Engineer: What is the target, and what is the starting binder?

Analyst: The target is a LysR-family helix-turn-helix regulatory protein from Actinomycetes, possibly just one domain of it. Proteins of this family typically use the helix-turn-helix to bind DNA.

Target sequence: MNERELQAFVSVAQHGRMDLAARSLGYSQPAVSYQIKCLEQTLGTRLFARNSNGAVLTRAGRLMLPSAQAVLVLMAGIKTSTTVNVPVAA

Starting binder, 89 residues: TDIIAAAKEVLEKLAEGASDDPEAVLLRLFTFNAKITVKILDADDDDDDDDDDEEEEGGGGGEVEELIRELNRTLIEVLEEFVRRYRAA

Predicted starting complex, target first:
Amino acid sequence: MNERELQAFVSVAQHGRMDLAARSLGYSQPAVSYQIKCLEQTLGTRLFARNSNGAVLTRAGRLMLPSAQAVLVLMAGIKTSTTVNVPVAA
Amino acid sequence: TDIIAAAKEVLEKLAEGASDDPEAVLLRLFTFNAKITVKILDADDDDDDDDDDEEEEGGGGGEVEELIRELNRTLIEVLEEFVRRYRAA
Repeated sequence: MNERELQAFVSVAQHGRMDLAARSLGYSQPAVSYQIKCLEQTLGTRLFARNSNGAVLTRAGRLMLPSAQAVLVLMAGIKTSTTVNVPVAA
Repeated sequence: TDIIAAAKEVLEKLAEGASDDPEAVLLRLFTFNAKITVKILDADDDDDDDDDDEEEEGGGGGEVEELIRELNRTLIEVLEEFVRRYRAA
């Protein structure tokens, strides 16, 4: 599992439509759908309902969304604070 | 709560055992927590094939979801502590 898969999940959940999530991420809709499918295979469950056009969260998807969001926020914090800064920061 | 305590110990060990890439650690912690969540939900859903006239008063689904929310809270605490320690190092 990787960050892109998690971003796809959170983006679709937040936008409520896969095409809007794809546009927000700068990917094609099939690429976003593939990333979600990969995540679901890793976890062994569906995160979106089968008939939803990728927009309706399953019980598992709804329960995992807050922690997925938290991970992405913390990853962004690591990149901003600990990546190589040309000037030395405190 | 025994499941919560056991999951917390594993999450803490996973966070301490990885020194390579902090982003990979966060993803691994999330993945472990998510797989436990799936197992709990699968166990809760195993009896849905044959709906008898048996009534389940109280709706056990609410207790299962609250357990999972507690697991999520525990995960977030471990994630935040890992990031805090990583930044301090």

Everything here, structures and effects on binding alike, is computed by a prediction model rather than measured, and real binding may differ.

Engineer: How does the starting design sit on the target?

Analyst: In the model, binder helices 2 and 3 make the contacts. On helix 2, F30 reaches the target's M1, L6, S67, A68 and V71, while L27 meets M1, N2 and M75. Further along, L41 covers the target's R59, A60 and L63, and D44 and D45 form salt bridges with R59. On helix 3, E65 also pairs with R59, N72 hydrogen-bonds to the backbone of L63, and V83 lies against L74 and I78. This design is the first parent.

Engineer: With respect to the target, does the mutant with T31→E, E65→D and Y86→W bind more tightly than the parent?

Analyst: Yes, tighter binding is predicted, and this mutant becomes the parent. E31 touches the target's M1 and T42, where T31 hardly reached M1. W86 settles against I78, which Y86 scarcely met. D65 keeps the salt bridge to R59 and the contact with L63 but loses R62. Larger side chains at 31 and 86 may explain the gain, though the three changes can't be separated.

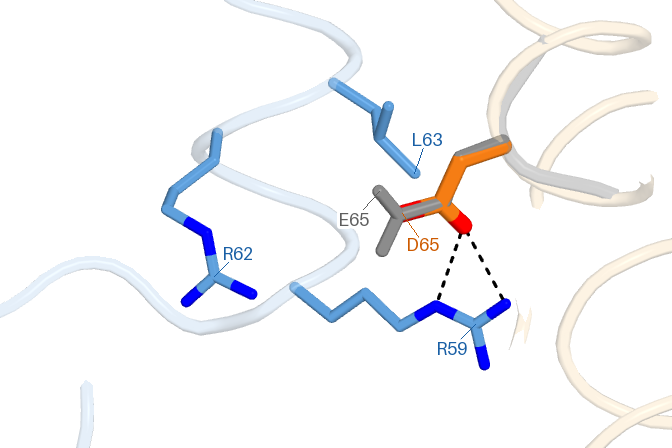
E65→D in close-up, with the old side chain gray, the new one orange, and target residues R59, R62 and L63 blue. The close-ups each come from a single predicted structure, whose polar contacts are dashed; only those that persist from model to model count as bonds in the text.

Engineer: Are V38→T, D47→E and L79→A, taken together, neutral as far as binding goes?

Analyst: No, they are predicted to be beneficial, and this mutant is the new parent. V38 only touched the target's T45; T38 keeps that contact and adds a hydrogen bond to the backbone of L43. A79 gives up most of the old leucine's contact with L74, and position 47 touches nothing before or after. A likely contributor is threonine's hydroxyl, which can hydrogen-bond where valine cannot.

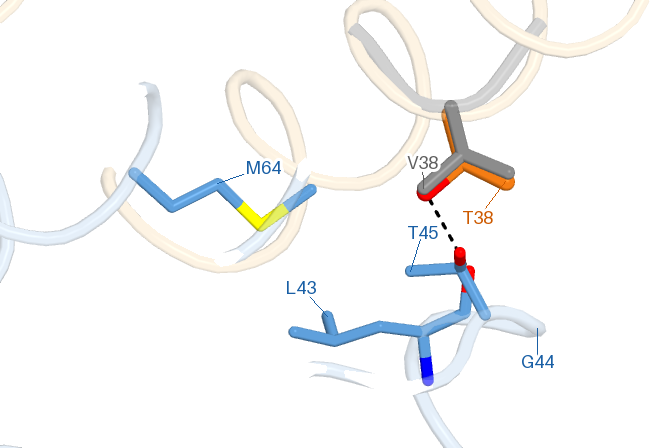
V38→T in close-up, with target residues L43, G44, T45 and M64.

Engineer: I'm curious whether E23→F, R69→L and V83→I leave the target bound more firmly than the parent does.

Analyst: Less firmly, by the prediction, so the parent stays. E23 sat near the target's E3, a like charge, but also formed a salt bridge with K79. F23 rests on M75, I78 and K79 without that pairing. L69 still meets L63, while I83 keeps I78 and loses L74. The missing charge pair at 23 may matter, but the changes came together.

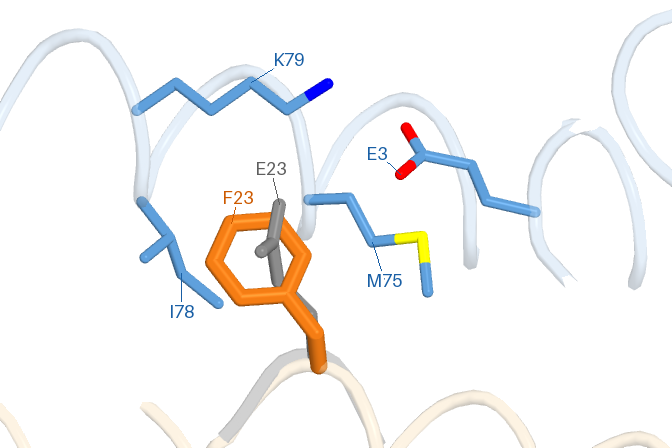
E23→F in close-up, with target residues E3, M75, I78 and K79.

Engineer: Do L27→F, T37→S and V83→T strengthen the binding?

Analyst: No, the model expects weaker binding, and the parent is kept. F27 touches the same target residues as L27: M1, N2, E3 and M75. The losses are elsewhere: S37 nearly leaves M64, and T83 nearly leaves L74 and I78. Swapping valine for the more polar threonine beside those greasy residues may be part of the cost.

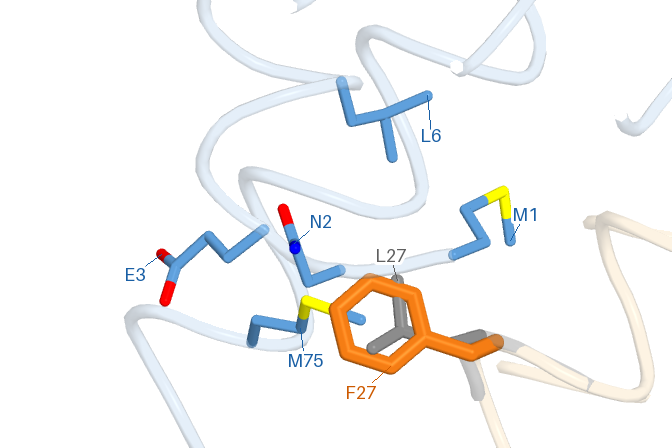
L27→F in close-up, with target residues M1, N2, E3, L6 and M75.

Engineer: Tell me plainly whether L41→E, D65→L and A79→L help or harm.

Analyst: They harm, and the predicted loss is large; the parent is unchanged. E41 gains a salt bridge with the target's R59 but drops L41's contacts with A60 and L63. L65 still touches R59 and L63, without D65's salt bridge. L79 does gain V71 and L74, yet D44 and D45 both lose their pairing with R59. A charged side chain is probably a poor replacement for leucine against A60 and L63.

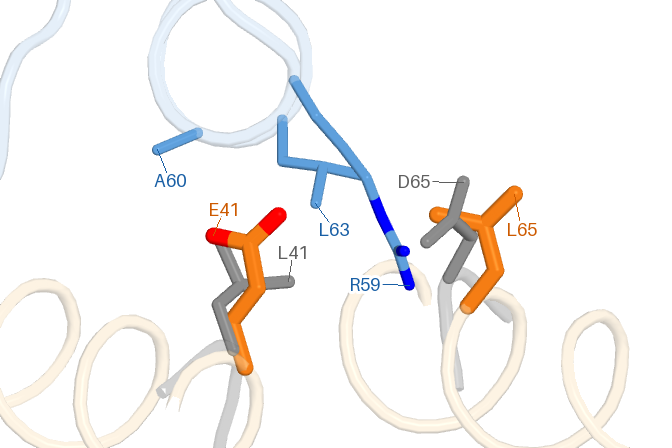
L41→E and D65→L in close-up, with target residues R59, A60 and L63.

Engineer: Does the mutant with L26→I, D44→Q and E80→M bind more tightly than the parent?

Analyst: Binding is predicted to be essentially unchanged, so the parent stays. I26 trades the target's L74 for V71 and keeps M75 and I78. Q44 holds R59 by a hydrogen bond instead of a salt bridge, and M80 still meets L74. Isoleucine matches leucine in size and greasiness, which may be why little shifts at 26.

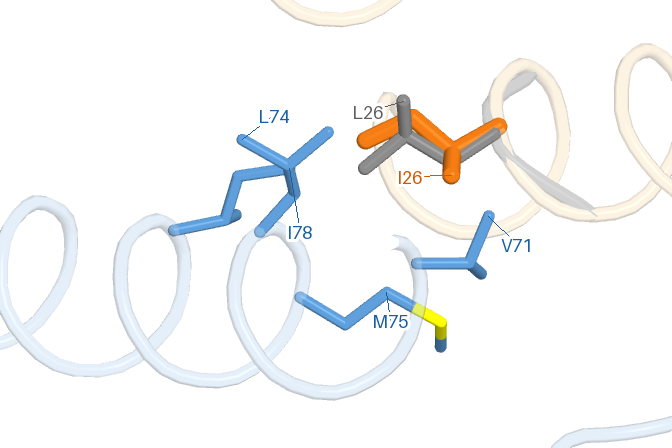
L26→I in close-up, with target residues V71, L74, M75 and I78.

Engineer: Are L41→W, V64→E and R87→L a neutral set?

Analyst: No, they are predicted to be strongly detrimental, and the parent remains. W41 keeps L41's contacts with the target's R59, A60 and L63 and adds M64. E64 makes a new salt bridge with R59, but D44 and D45 lose theirs. L87 gives up R87's hydrogen bond to the backbone of G77. Tryptophan's extra bulk may upset the fit around 41, although the contacts don't settle it.

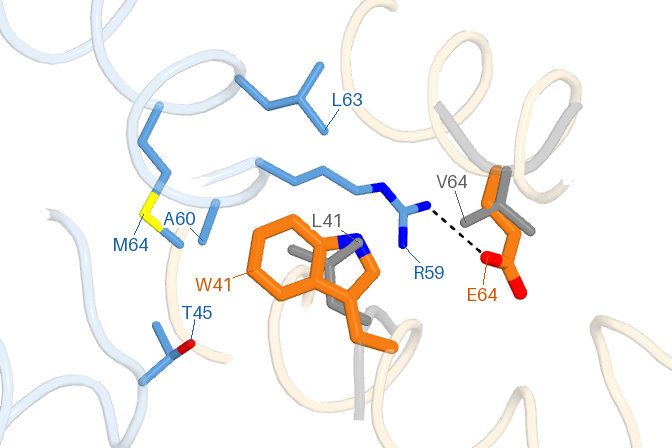
L41→W and V64→E in close-up, with target residues T45, R59, A60, L63 and M64.

Engineer: Would L27→T, E31→S and R87→Y leave the target more firmly bound?

Analyst: No, less firmly, according to the prediction; the parent holds. T27 keeps only M1 of the target residues L27 touched, losing N2, E3 and M75. S31 keeps M1 but lets go of T42. Y87 retains the hydrogen bond to G77's backbone and adds one to I78's. The smaller side chains at 27 and 31 probably reach less of the target.

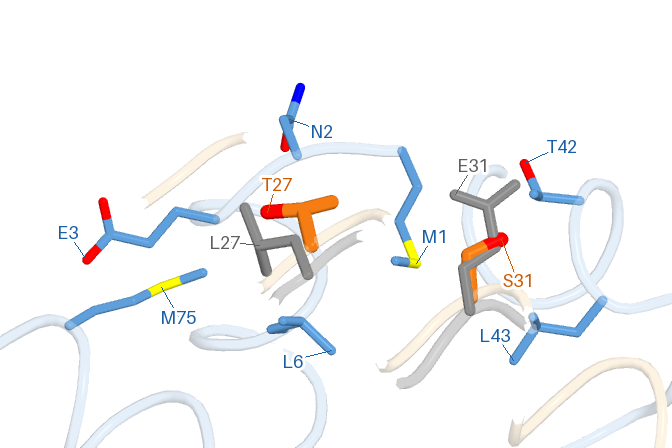
L27→T and E31→S in close-up, with target residues M1, N2, E3, L6, T42, L43 and M75.

Engineer: Do T38→L, N72→E and R87→E strengthen binding?

Analyst: No, binding is expected to be much weaker, and the parent stays. L38 touches the target's L43, T45 and M64 but cannot keep T38's hydrogen bond to L43's backbone. E72 loses N72's hydrogen bond to the backbone of L63 and sits by P66 instead. E87 bonds to S81 rather than to G77's backbone. Losing several polar contacts at once is a plausible cause.

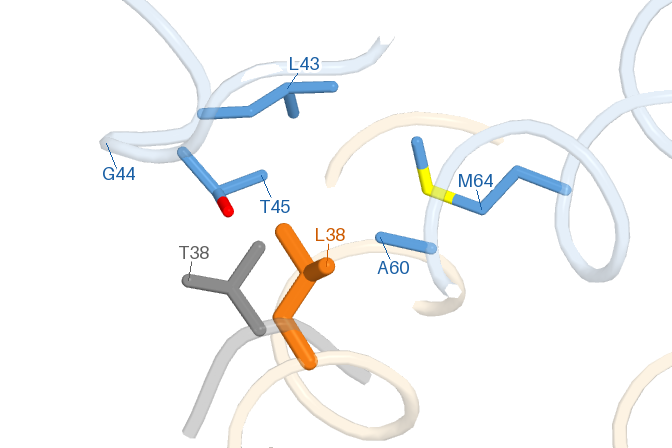
T38→L in close-up, with target residues L43, G44, T45, A60 and M64.

Engineer: Do T1→S, G61→E and A89→Q help or harm?

Analyst: They help, by the prediction, and this mutant becomes the parent. G61 made only slight contact with the target's R59; E61 lies against it. Positions 1 and 89 touch nothing before or after. Opposite charges at 61 and R59 offer a reasonable explanation, though no variant tests that change alone.

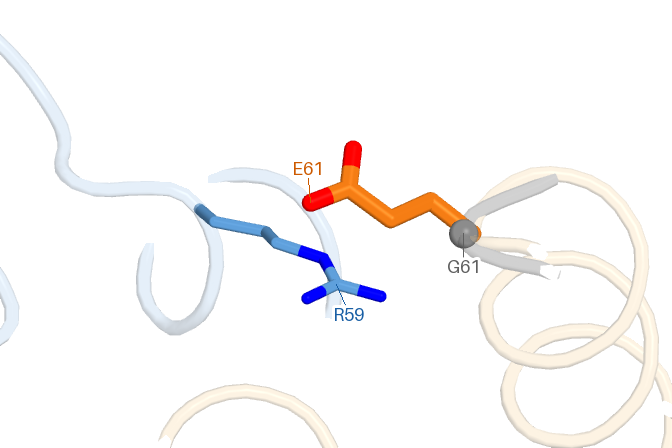
G61→E in close-up, with target residue R59.

Engineer: Does the mutant with K35→R, D44→Q and D45→E bind more tightly than this parent?

Analyst: No real change is predicted, so the parent stays. K35 rested on the target's T42; R35 hydrogen-bonds to that residue's backbone. Q44 swaps its salt bridge with R59 for a hydrogen bond, and E45 loses R59 altogether. The remaining acids near R59 may cushion the loss.

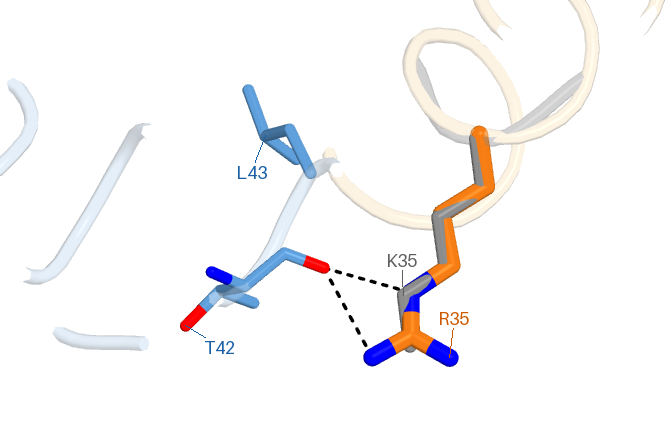
K35→R in close-up, with target residues T42 and L43.

Engineer: Are K35→R, D45→E and A79→S neutral?

Analyst: Yes, neutral as far as the model can tell; the parent is kept. R35 again bonds to the backbone of the target's T42, and E45 again loses R59. S79 makes as little of L74 as A79 did, perhaps because both are small.

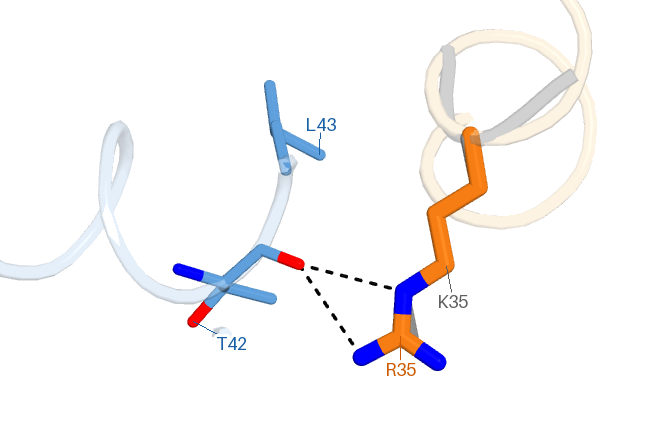
K35→R in close-up in this second mutant, with target residues T42 and L43.

Engineer: Do F30→L, A34→S and R87→Y hold the target more firmly?

Analyst: Just as firmly, by the prediction, with the parent unchanged. L30 keeps F30's contacts with the target's M1, L6, S67 and A68 and adds V71. S34 still meets L43 and M64. Y87 keeps its hydrogen bond to G77's backbone but only touches S81, where R87 hydrogen-bonds. Leucine is greasy too, which may be enough at 30.

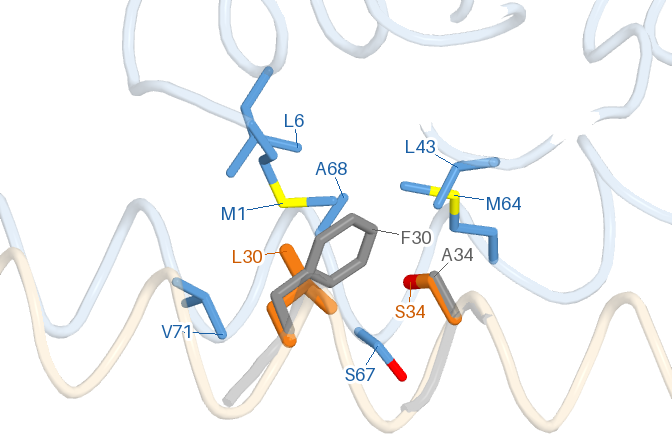
F30→L and A34→S in close-up, with target residues M1, L6, L43, M64, S67, A68 and V71.

Engineer: Do K35→R, G59→R and A79→S strengthen binding?

Analyst: Binding is predicted to stay about the same, and so does the parent. R35 repeats its hydrogen bond to the backbone of the target's T42. The binder's new R59 touches nothing on the target, and S79 is as marginal as A79. Lysine and arginine share a positive charge, which fits their apparent interchangeability at 35.

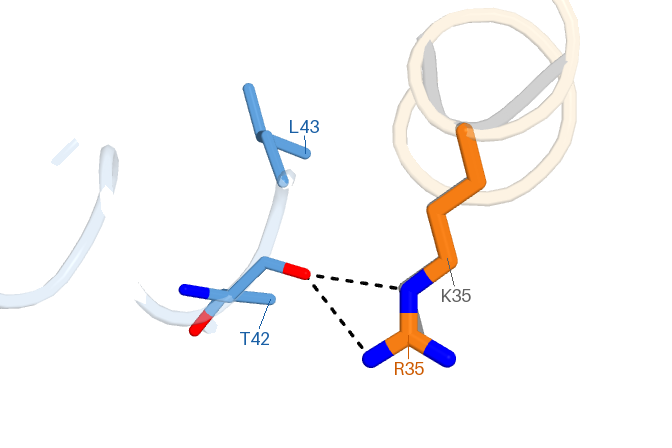
K35→R in close-up in this third mutant, with target residues T42 and L43.

Engineer: Do L27→P, I68→T and R87→K help or harm?

Analyst: They harm, the model suggests, so the parent remains. P27 touches the target's M1, N2 and M75 but loses E3. T68 still meets L63, while K87 loses both of R87's hydrogen bonds, to G77's backbone and to S81. E23 also loses its salt bridge with K79. Threonine's polarity may suit L63 less well than isoleucine, but no single cause stands out.

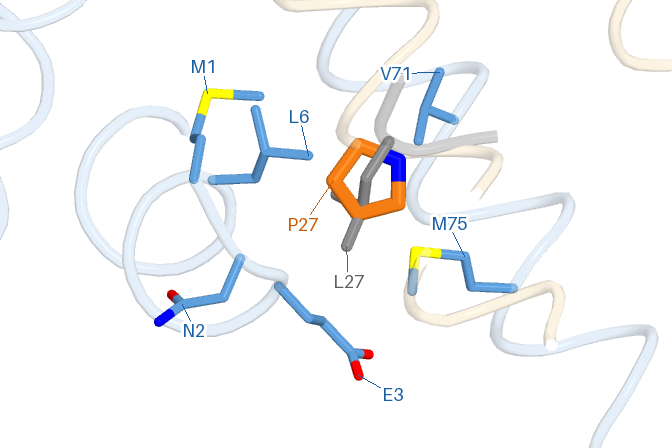
L27→P in close-up, with target residues M1, N2, E3, L6, V71 and M75.

Engineer: Does the mutant with K39→R, D65→E and A79→L bind more tightly than the parent?

Analyst: No, predicted binding is essentially unchanged, and the parent stays. E65 keeps D65's salt bridge with the target's R59 and its contact with L63, as expected from the shared charge. L79 gains V71 and L74, while E61 loses R59. Position 39 touches nothing either way.

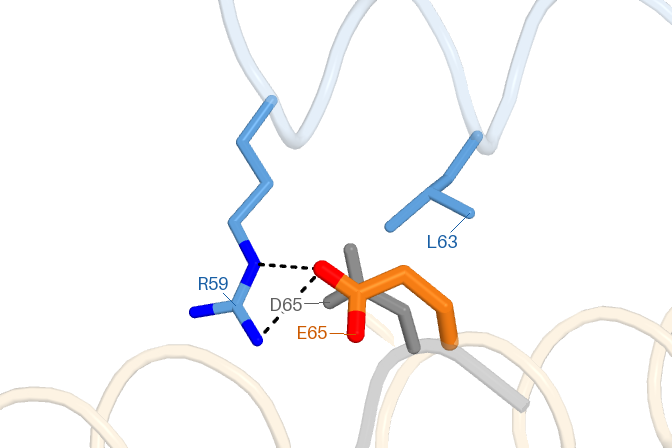
D65→E in close-up, with target residues R59 and L63.

Engineer: Are L27→R, F30→M and L75→S neutral?

Analyst: No, they are predicted to be badly detrimental, and the parent is retained. R27 keeps only M1, losing the target's N2, E3 and M75. M30 drops L6 and gains V71, and S75 loses a slight contact with S67. New hydrogen bonds from E31, N33 and N72 don't rescue it. A charged side chain at 27 is a likely liability next to M75.

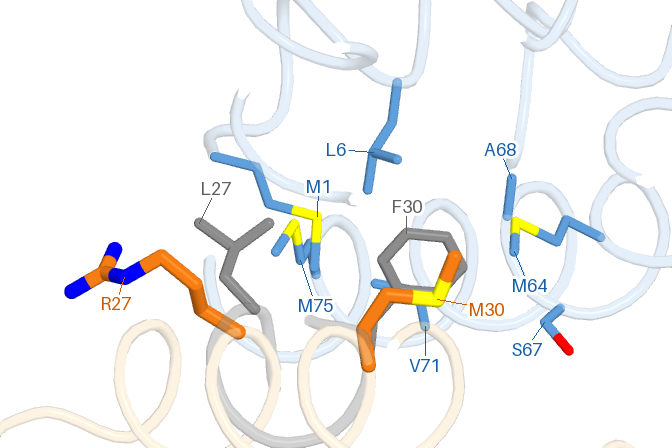
L27→R and F30→M in close-up, with target residues M1, L6, M64, S67, A68, V71 and M75.

Engineer: So which design finishes best?

Analyst: The parent carrying G61→E, along with the changes kept before it. It is predicted to bind far better than the starting design, and its modelled interface is a confident one.

Final binder: SDIIAAAKEVLEKLAEGASDDPEAVLLRLFEFNAKITTKILDADDDEDDDDDDEEEEGGGEGEVDELIRELNRTLIEVAEEFVRRWRAQ

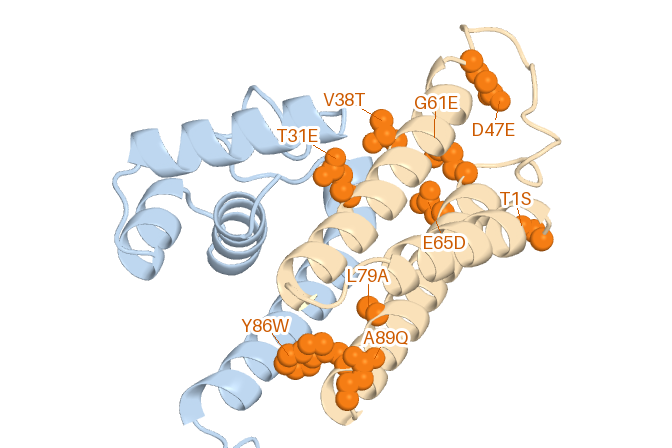
The whole final complex, with the target pale blue, the binder pale orange, and side chains that differ from the start shown as orange spheres.

Engineer: What does this target want from a binder?

Analyst: The predictions favor greasy side chains on helix 2 where it crosses the target. Leucine looks best at 41, against A60 and L63; glutamate and tryptophan there both came in heavily weakened mutants. Leucine is also the safe choice at 27, since every mutant replacing it lost ground, though always alongside other changes. Position 30 seems to accept phenylalanine or leucine, and 26 leucine or isoleucine.

Around the target's R59, they favor a cluster of acids at 44, 45, 61 and 65. No single one looks indispensable: Q44 and E45 appeared in neutral mutants, and D65 and E65 look interchangeable.

Polar side chains earn their place where they hydrogen-bond to the target's backbone: threonine at 38 to L43, asparagine at 72 to L63, and arginine at 87 to G77. Glutamate at 23 can pair with K79, and at 31 it reaches M1 and T42. Tryptophan at 86 adds contact with I78.

What to avoid is charge in place of leucine at 27 or 41, extra bulk at 41, and trading those backbone hydrogen bonds for greasy contact. Because changes always came in threes, these are leanings to test one at a time, not settled rules.